How does a small protein hold on to a surface that mixes exposed hydrophobic side chains with charged ones? That is the problem posed by this site on a DUF3781 domain-containing protein from Ruminococcus, where methionine, leucine and isoleucine lie among arginines, a lysine and an aspartate.

Target sequence: MKDNIELLKHIDELHTTDMGELRIARNTGCAPANAVEFCREIITDCDAVITRRGKNFYALCGGIEITVNASSFTIITAHKHRENIDN

Starting binder, a 91-residue miniprotein: FRREVKRFLERQMRILLEVRNLRELRAFFDRHERDYDRLSPAARRFLGRDFERKMRVLKRKAEEGDESAFERIQEQAEDALMQFYVDHFEQ

Computed backbone of the complex, before any changes:
Amino acid sequence: MKDNIELLKHIDELHTTDMGELRIARNTGCAPANAVEFCREIITDCDAVITRRGKNFYALCGGIEITVNASSFTIITAHKHRENIDN
Amino acid sequence: FRREVKRFLERQMRILLEVRNLRELRAFFDRHERDYDRLSPAARRFLGRDFERKMRVLKRKAEEGDESAFERIQEQAEDALMQFYVDHFEQ
Repeated sequence: MKDNIELLKHIDELHTTDMGELRIARNTGCAPANAVEFCREIITDCDAVITRRGKNFYALCGGIEITVNASSFTIITAHKHRENIDN
Repeated sequence: FRREVKRFLERQMRILLEVRNLRELRAFFDRHERDYDRLSPAARRFLGRDFERKMRVLKRKAEEGDESAFERIQEQAEDALMQFYVDHFEQ
């Protein structure tokens, strides 16, 4: 997918807000200070599947889905990928 | 009014992230509505009707739902707050 290339071109711009750090930490168990690095390692994993939908990129790897705003490269959330009812 | 909205969204998210169950989620939406009503008219116009309607729909779902809906409604409210914040306050 070309979406991998687009997000990865801007990987150094990846960031989040104070609210985003807390949200990511609550959802994943990482420390809030590590939230961005946690997400960066998942996004850059060679097995990550990255798609763009609307305003956001969605990166799925290892059962974790990360949402990144495509205009500012701000991480909106990260969560364990179990939302689908189709296991 | 931009700073007013920025602080409003930050406060709402901090409260919402600590909500633990449907009862507390309903209390969050009641507080959110009161805080929204205290915003200046310019701030409410900046947030827009789409934001206001989305939060009102989620409040109604929390009032009508059972505990199984709690996490989904909480997540959708967090998404609404976070998406608006990122869209308007991040470059």

Every structure and outcome here is computed, inferred from how a predictive model rates the interface, and none is measured. The binder meets the target mainly through helices 1 and 5. Each round makes replacements in the binder's parent sequence, the best design so far.

Problem: Round 1 makes L17Q, E75W and M82L. Binder L17 packs against target L22 and R23, E75 has a backbone hydrogen bond with target R23, and M82 rests on target T17, M19 and I76. What happens when all three change?

Solution: Predicted affinity decreases sharply, and the parent stays. The model cannot place the binder reliably, so there are no new contacts to read and no way to single out a cause.

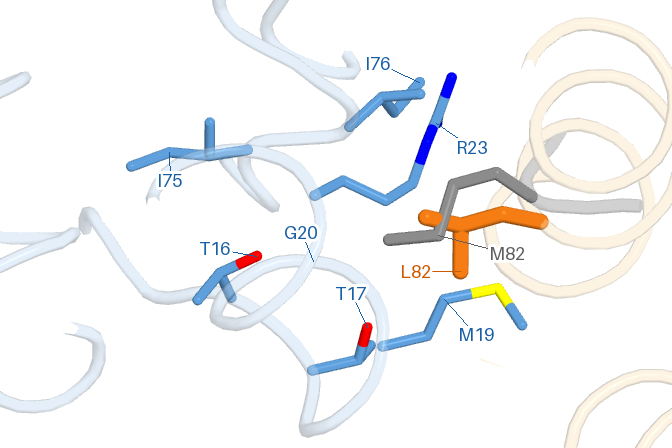
M82L near target T17, M19 and I76, with the old side chain in gray, the new one in orange and target residues in blue. The close-ups each come from a single predicted structure, whose polar contacts are dashed; some don't hold up in repeat predictions, and the text doesn't count them.

Problem: Round 2 shortens three side chains with E10D, L17A and E78D. E10 lies against target M19, L17 against target L22 and R23, and E78 forms salt bridges with target R23 and R26. How much does length matter?

Solution: The set is predicted to destabilize the complex and is dropped. D10 has no steady partner, A17 only grazes the target, and D78 touches R23 without either salt bridge. Aspartate keeps the charge but probably lacks the reach, though all three replacements may contribute.

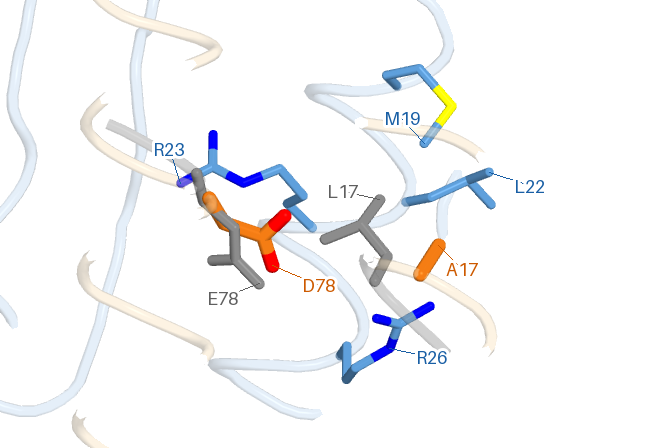
L17A and E78D beside target M19, L22, R23 and R26.

Problem: Round 3 brings L17P, D79E and D87T. L17 covers target L22 and R23, while D79 and D87 pair with target R23 and K55, respectively. How does the complex respond?

Solution: With a large predicted loss, so the parent stands. P17 sits against target M19 and L22, but both salt bridges disappear, even though E79 is still acidic. Proline, which lacks a backbone NH, may also distort helix 1.

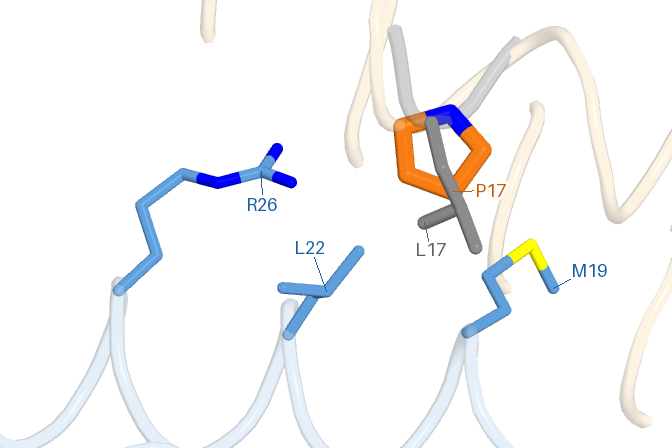
L17P near target M19, L22 and R26, with the old binder superimposed on the new pose.

Problem: Round 4 combines M13L, L16P and D79L. M13 packs against target M19, L16 brushes target R26, and D79 pairs with target R23. What comes of this mix?

Solution: It is predicted to bind worse and is set aside. L13 now has a backbone hydrogen bond with R23, P16 still brushes R26, and L79 only skims target T67 and I76. The missing salt bridge and a proline within a helix are both plausible causes.

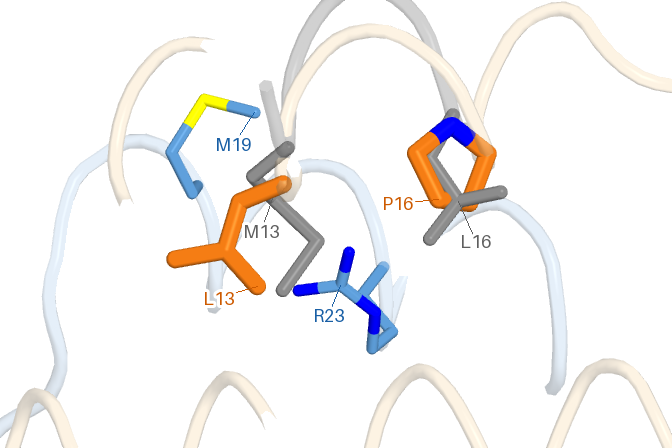
M13L and L16P with target M19 and R23.

Problem: Round 5 tries L17D, E75Q and Y85S. L17 contacts target L22 and R23, E75 has its backbone hydrogen bond with target R23, and Y85 lies over target T17 and M19. What does this polar trio do?

Solution: It is predicted to destabilize the complex severely, and the parent remains. No dependable pose emerges. Putting a charge against hydrophobic L22 could be costly, but that is only an inference.

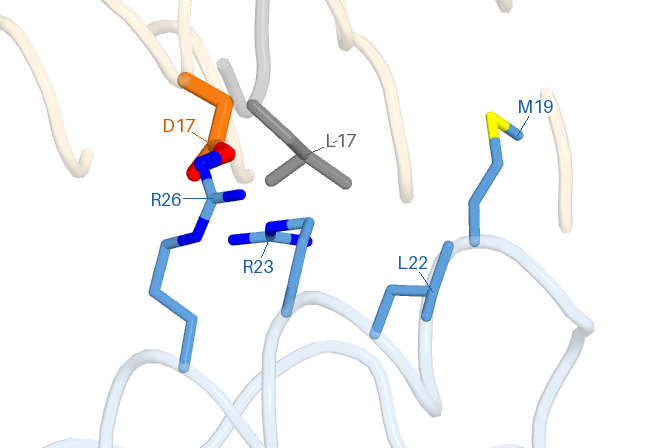
L17D alongside target M19, L22, R23 and R26.

Problem: Round 6 makes E10L, L17S and M82D. E10 touches target M19, L17 touches target L22 and R23, and M82 nestles among target T17, M19 and I76. Can polar and nonpolar positions trade character?

Solution: Predicted affinity falls steeply, and nothing is kept. L10 finds no steady contact and S17 hardly reaches M19. D82 gains a salt bridge with R23, and binder E75 pairs with both target arginines, but these apparently cannot make up for the lost packing.

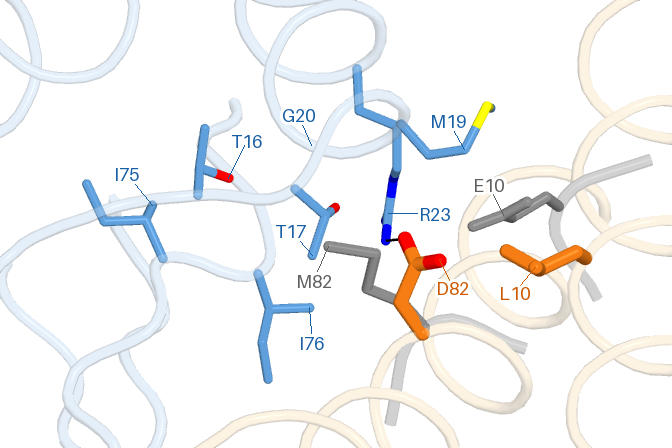
M82D and E10L near target T17, M19, R23 and I76.

Problem: Round 7 introduces L9I, E78L and Q91M. L9 and Q91 lightly touch target M19 and S72, respectively, while E78 bridges target R23 and R26. What do these nonpolar replacements bring?

Solution: A predicted loss, leaving the parent in place. I9 has no steady contact and M91 stays marginal. L78 packs against R23 but cannot form salt bridges, a likely factor that this triple change does not isolate.

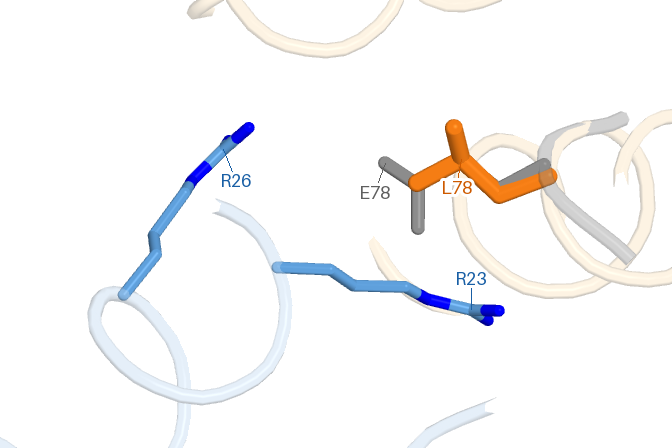
E78L facing target R23 and R26.

Problem: Round 8 makes E78N alone. Can a small amide stand in for the glutamate that pairs with target R23 and R26?

Solution: The variant is predicted to bind worse and is discarded. N78 still touches R23, but both salt bridges go, and binder E10, M82 and Y85 stop packing against target M19. Asparagine is both shorter and neutral, so either difference could matter.

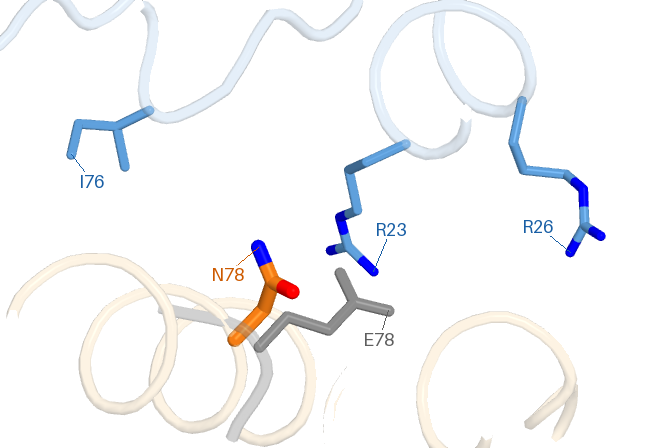
E78N with target R23, R26 and I76.

Problem: Round 9 tests M13L by itself. Does the contact with target M19 need a methionine?

Solution: Predicted affinity is essentially unchanged, and the parent is retained. L13 only grazes M19, while binder L17 picks up packing there. This tolerance suggests that the loss in round 4 owes more to L16P or D79L.

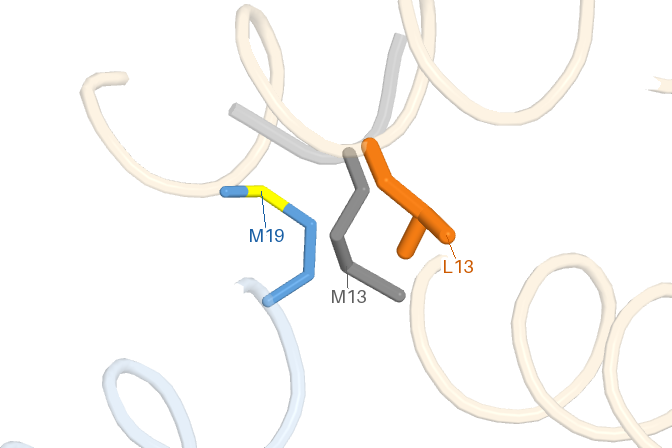
M13L next to target M19.

Problem: Round 10 makes Q74K, at a helix 5 position that just brushes target R26. What does a lysine do here?

Solution: Predicted affinity decreases, so glutamine stays. K74 puts a positive charge close to R26, and repulsion is the likely reason. Binder M82 also loses its packing against target M19.

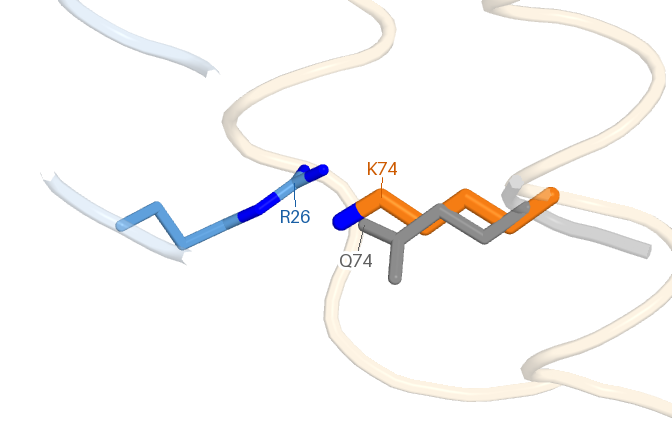
Q74K beside target R26.

Problem: Round 11 makes Y85S alone, removing the ring that lies over target T17 and M19. How much does that ring contribute?

Solution: The variant is predicted to bind about as well as the parent, which carries on. S85 scarcely touches M19, so the ring's packing seems dispensable. That points toward L17D or E75Q in round 5, although combined effects remain possible.

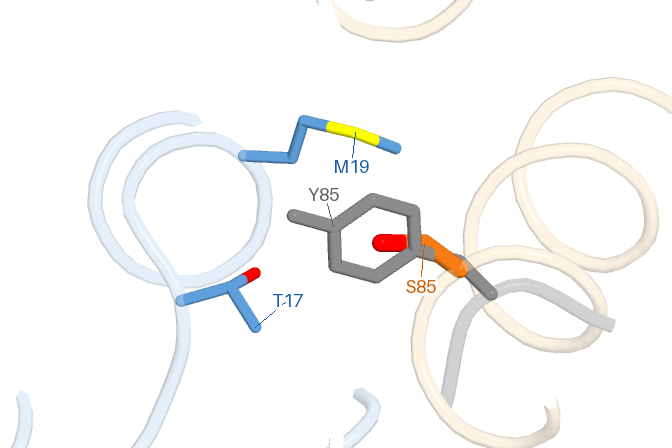
Y85S near target T17 and M19.

Problem: Round 12 combines L17K, E75P and D87E. L17 packs against target L22 and R23, E75 has a backbone hydrogen bond with target R23, and D87 pairs with target K55. How do the new residues fare?

Solution: Together they give a predicted loss and are dropped. K17 packs against target M19 and L22, and E87 keeps the salt bridge, but P75 loses the hydrogen bond. A proline in helix 5 and a positive charge near the arginines are both suspects.

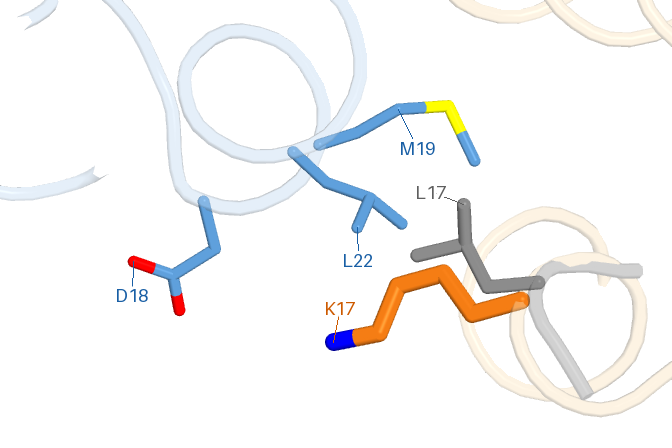
L17K near target D18, M19 and L22, with the old binder superimposed on the new pose.

Problem: Round 13 makes D50R, Q74F and D79S. D50, in helix 4, has no steady target contact, Q74 brushes target R26, and D79 pairs with target R23. What is the net effect?

Solution: The design is predicted to bind much worse, and the parent holds. R50 has no steady partner. F74 packs against R26, but binder E78 loses its salt bridge there, and S79 gives up the one with R23. Those lost pairs may outweigh the new packing.

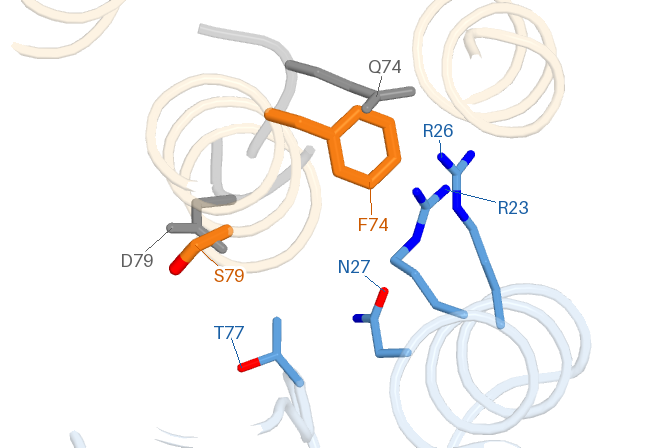
Q74F and D79S with target R23, R26, N27 and T77.

Problem: Round 14 makes E78Q, keeping the side chain's length while removing its charge. Is that enough for target R23 and R26, the glutamate's partners?

Solution: Predicted affinity decreases, and E78 stays. Q78 packs against R23 and hydrogen bonds to it, but both salt bridges are gone. Taken with the aspartate, leucine and asparagine variants, this suggests that the position needs both charge and reach.

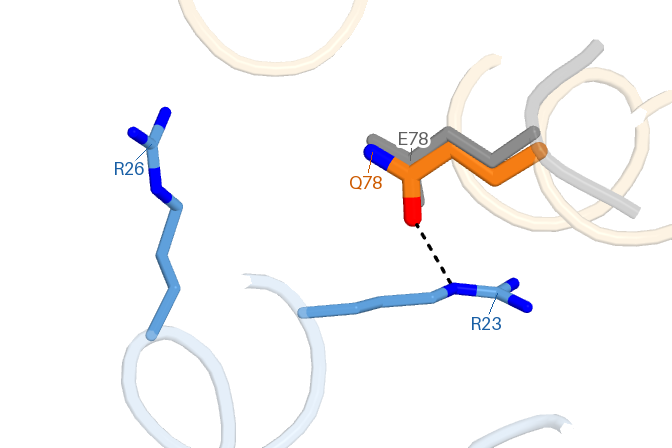
E78Q facing target R23 and R26.

Problem: Round 15 makes E10R in helix 1, where the glutamate packs against target M19. What does reversing the charge do?

Solution: It is predicted to stabilize the complex, and this design becomes the parent sequence. R10 still packs against M19 and adds a salt bridge with target D18. Arginine probably suits the spot because its long stem covers the methionine while its tip meets the acid.

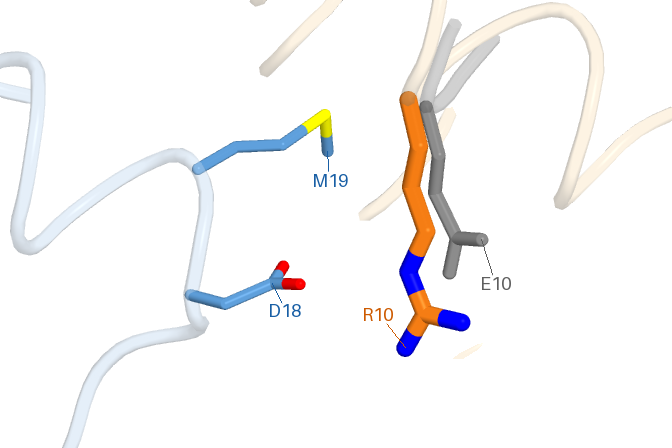
E10R beside target D18 and M19.

Problem: Round 16 adds F1P at the N-terminus, D35E in helix 2 and D66G in a loop. None of the old residues has a steady target contact. Do such positions matter?

Solution: The result is a large predicted gain, and all three are carried forward. The new residues make no steady target contact either, so contacts do not explain it. An effect on the binder's own fold is possible, and no single replacement can be credited.

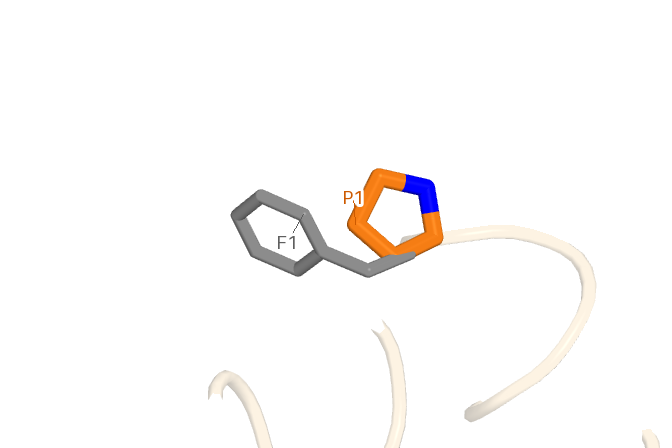
F1P, with no target residue close enough to be drawn.

The best design overall carries F1P, E10R, D35E and D66G. It is predicted to bind far better than the start, with a confidently modelled interface.

Final sequence: PRREVKRFLRRQMRILLEVRNLRELRAFFDRHEREYDRLSPAARRFLGRDFERKMRVLKRKAEEGGESAFERIQEQAEDALMQFYVDHFEQ

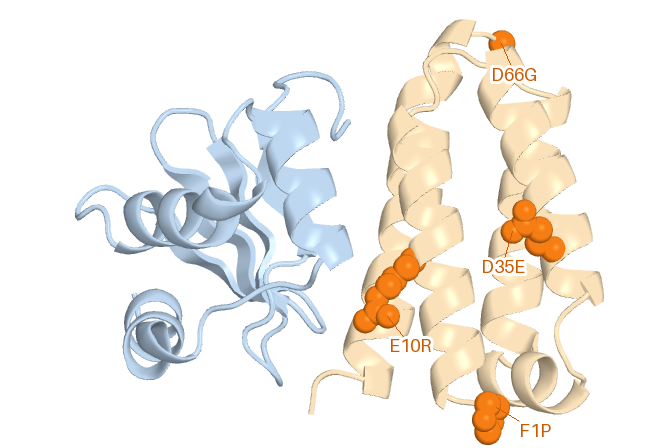
The final complex, with the target in pale blue, the binder in pale orange and side chains that differ from the start as orange spheres.

So what does this target want? The predictions favor hydrophobic packing ringed by matched charges. The clearest evidence is for arginine at binder position 10, against target D18 and M19, and glutamate at 78, reaching target R23 and R26. Binder D79 and D87 add salt bridges with target R23 and K55, while L17 covers target L22 and M82 packs against target M19 and I76. Designs replacing any of these four all show predicted losses, though none tests one alone. Binder Q83, V86 and E90 complete the modelled interface but are untested.

Leucine at binder position 13 and serine at 85 are each tolerated, and positions away from the interface are worth exploring. The predictions argue against neutralizing E78 or placing lysine at 74 beside target R26 and, less directly, against prolines within the contact helices or polar residues at 17 and 82.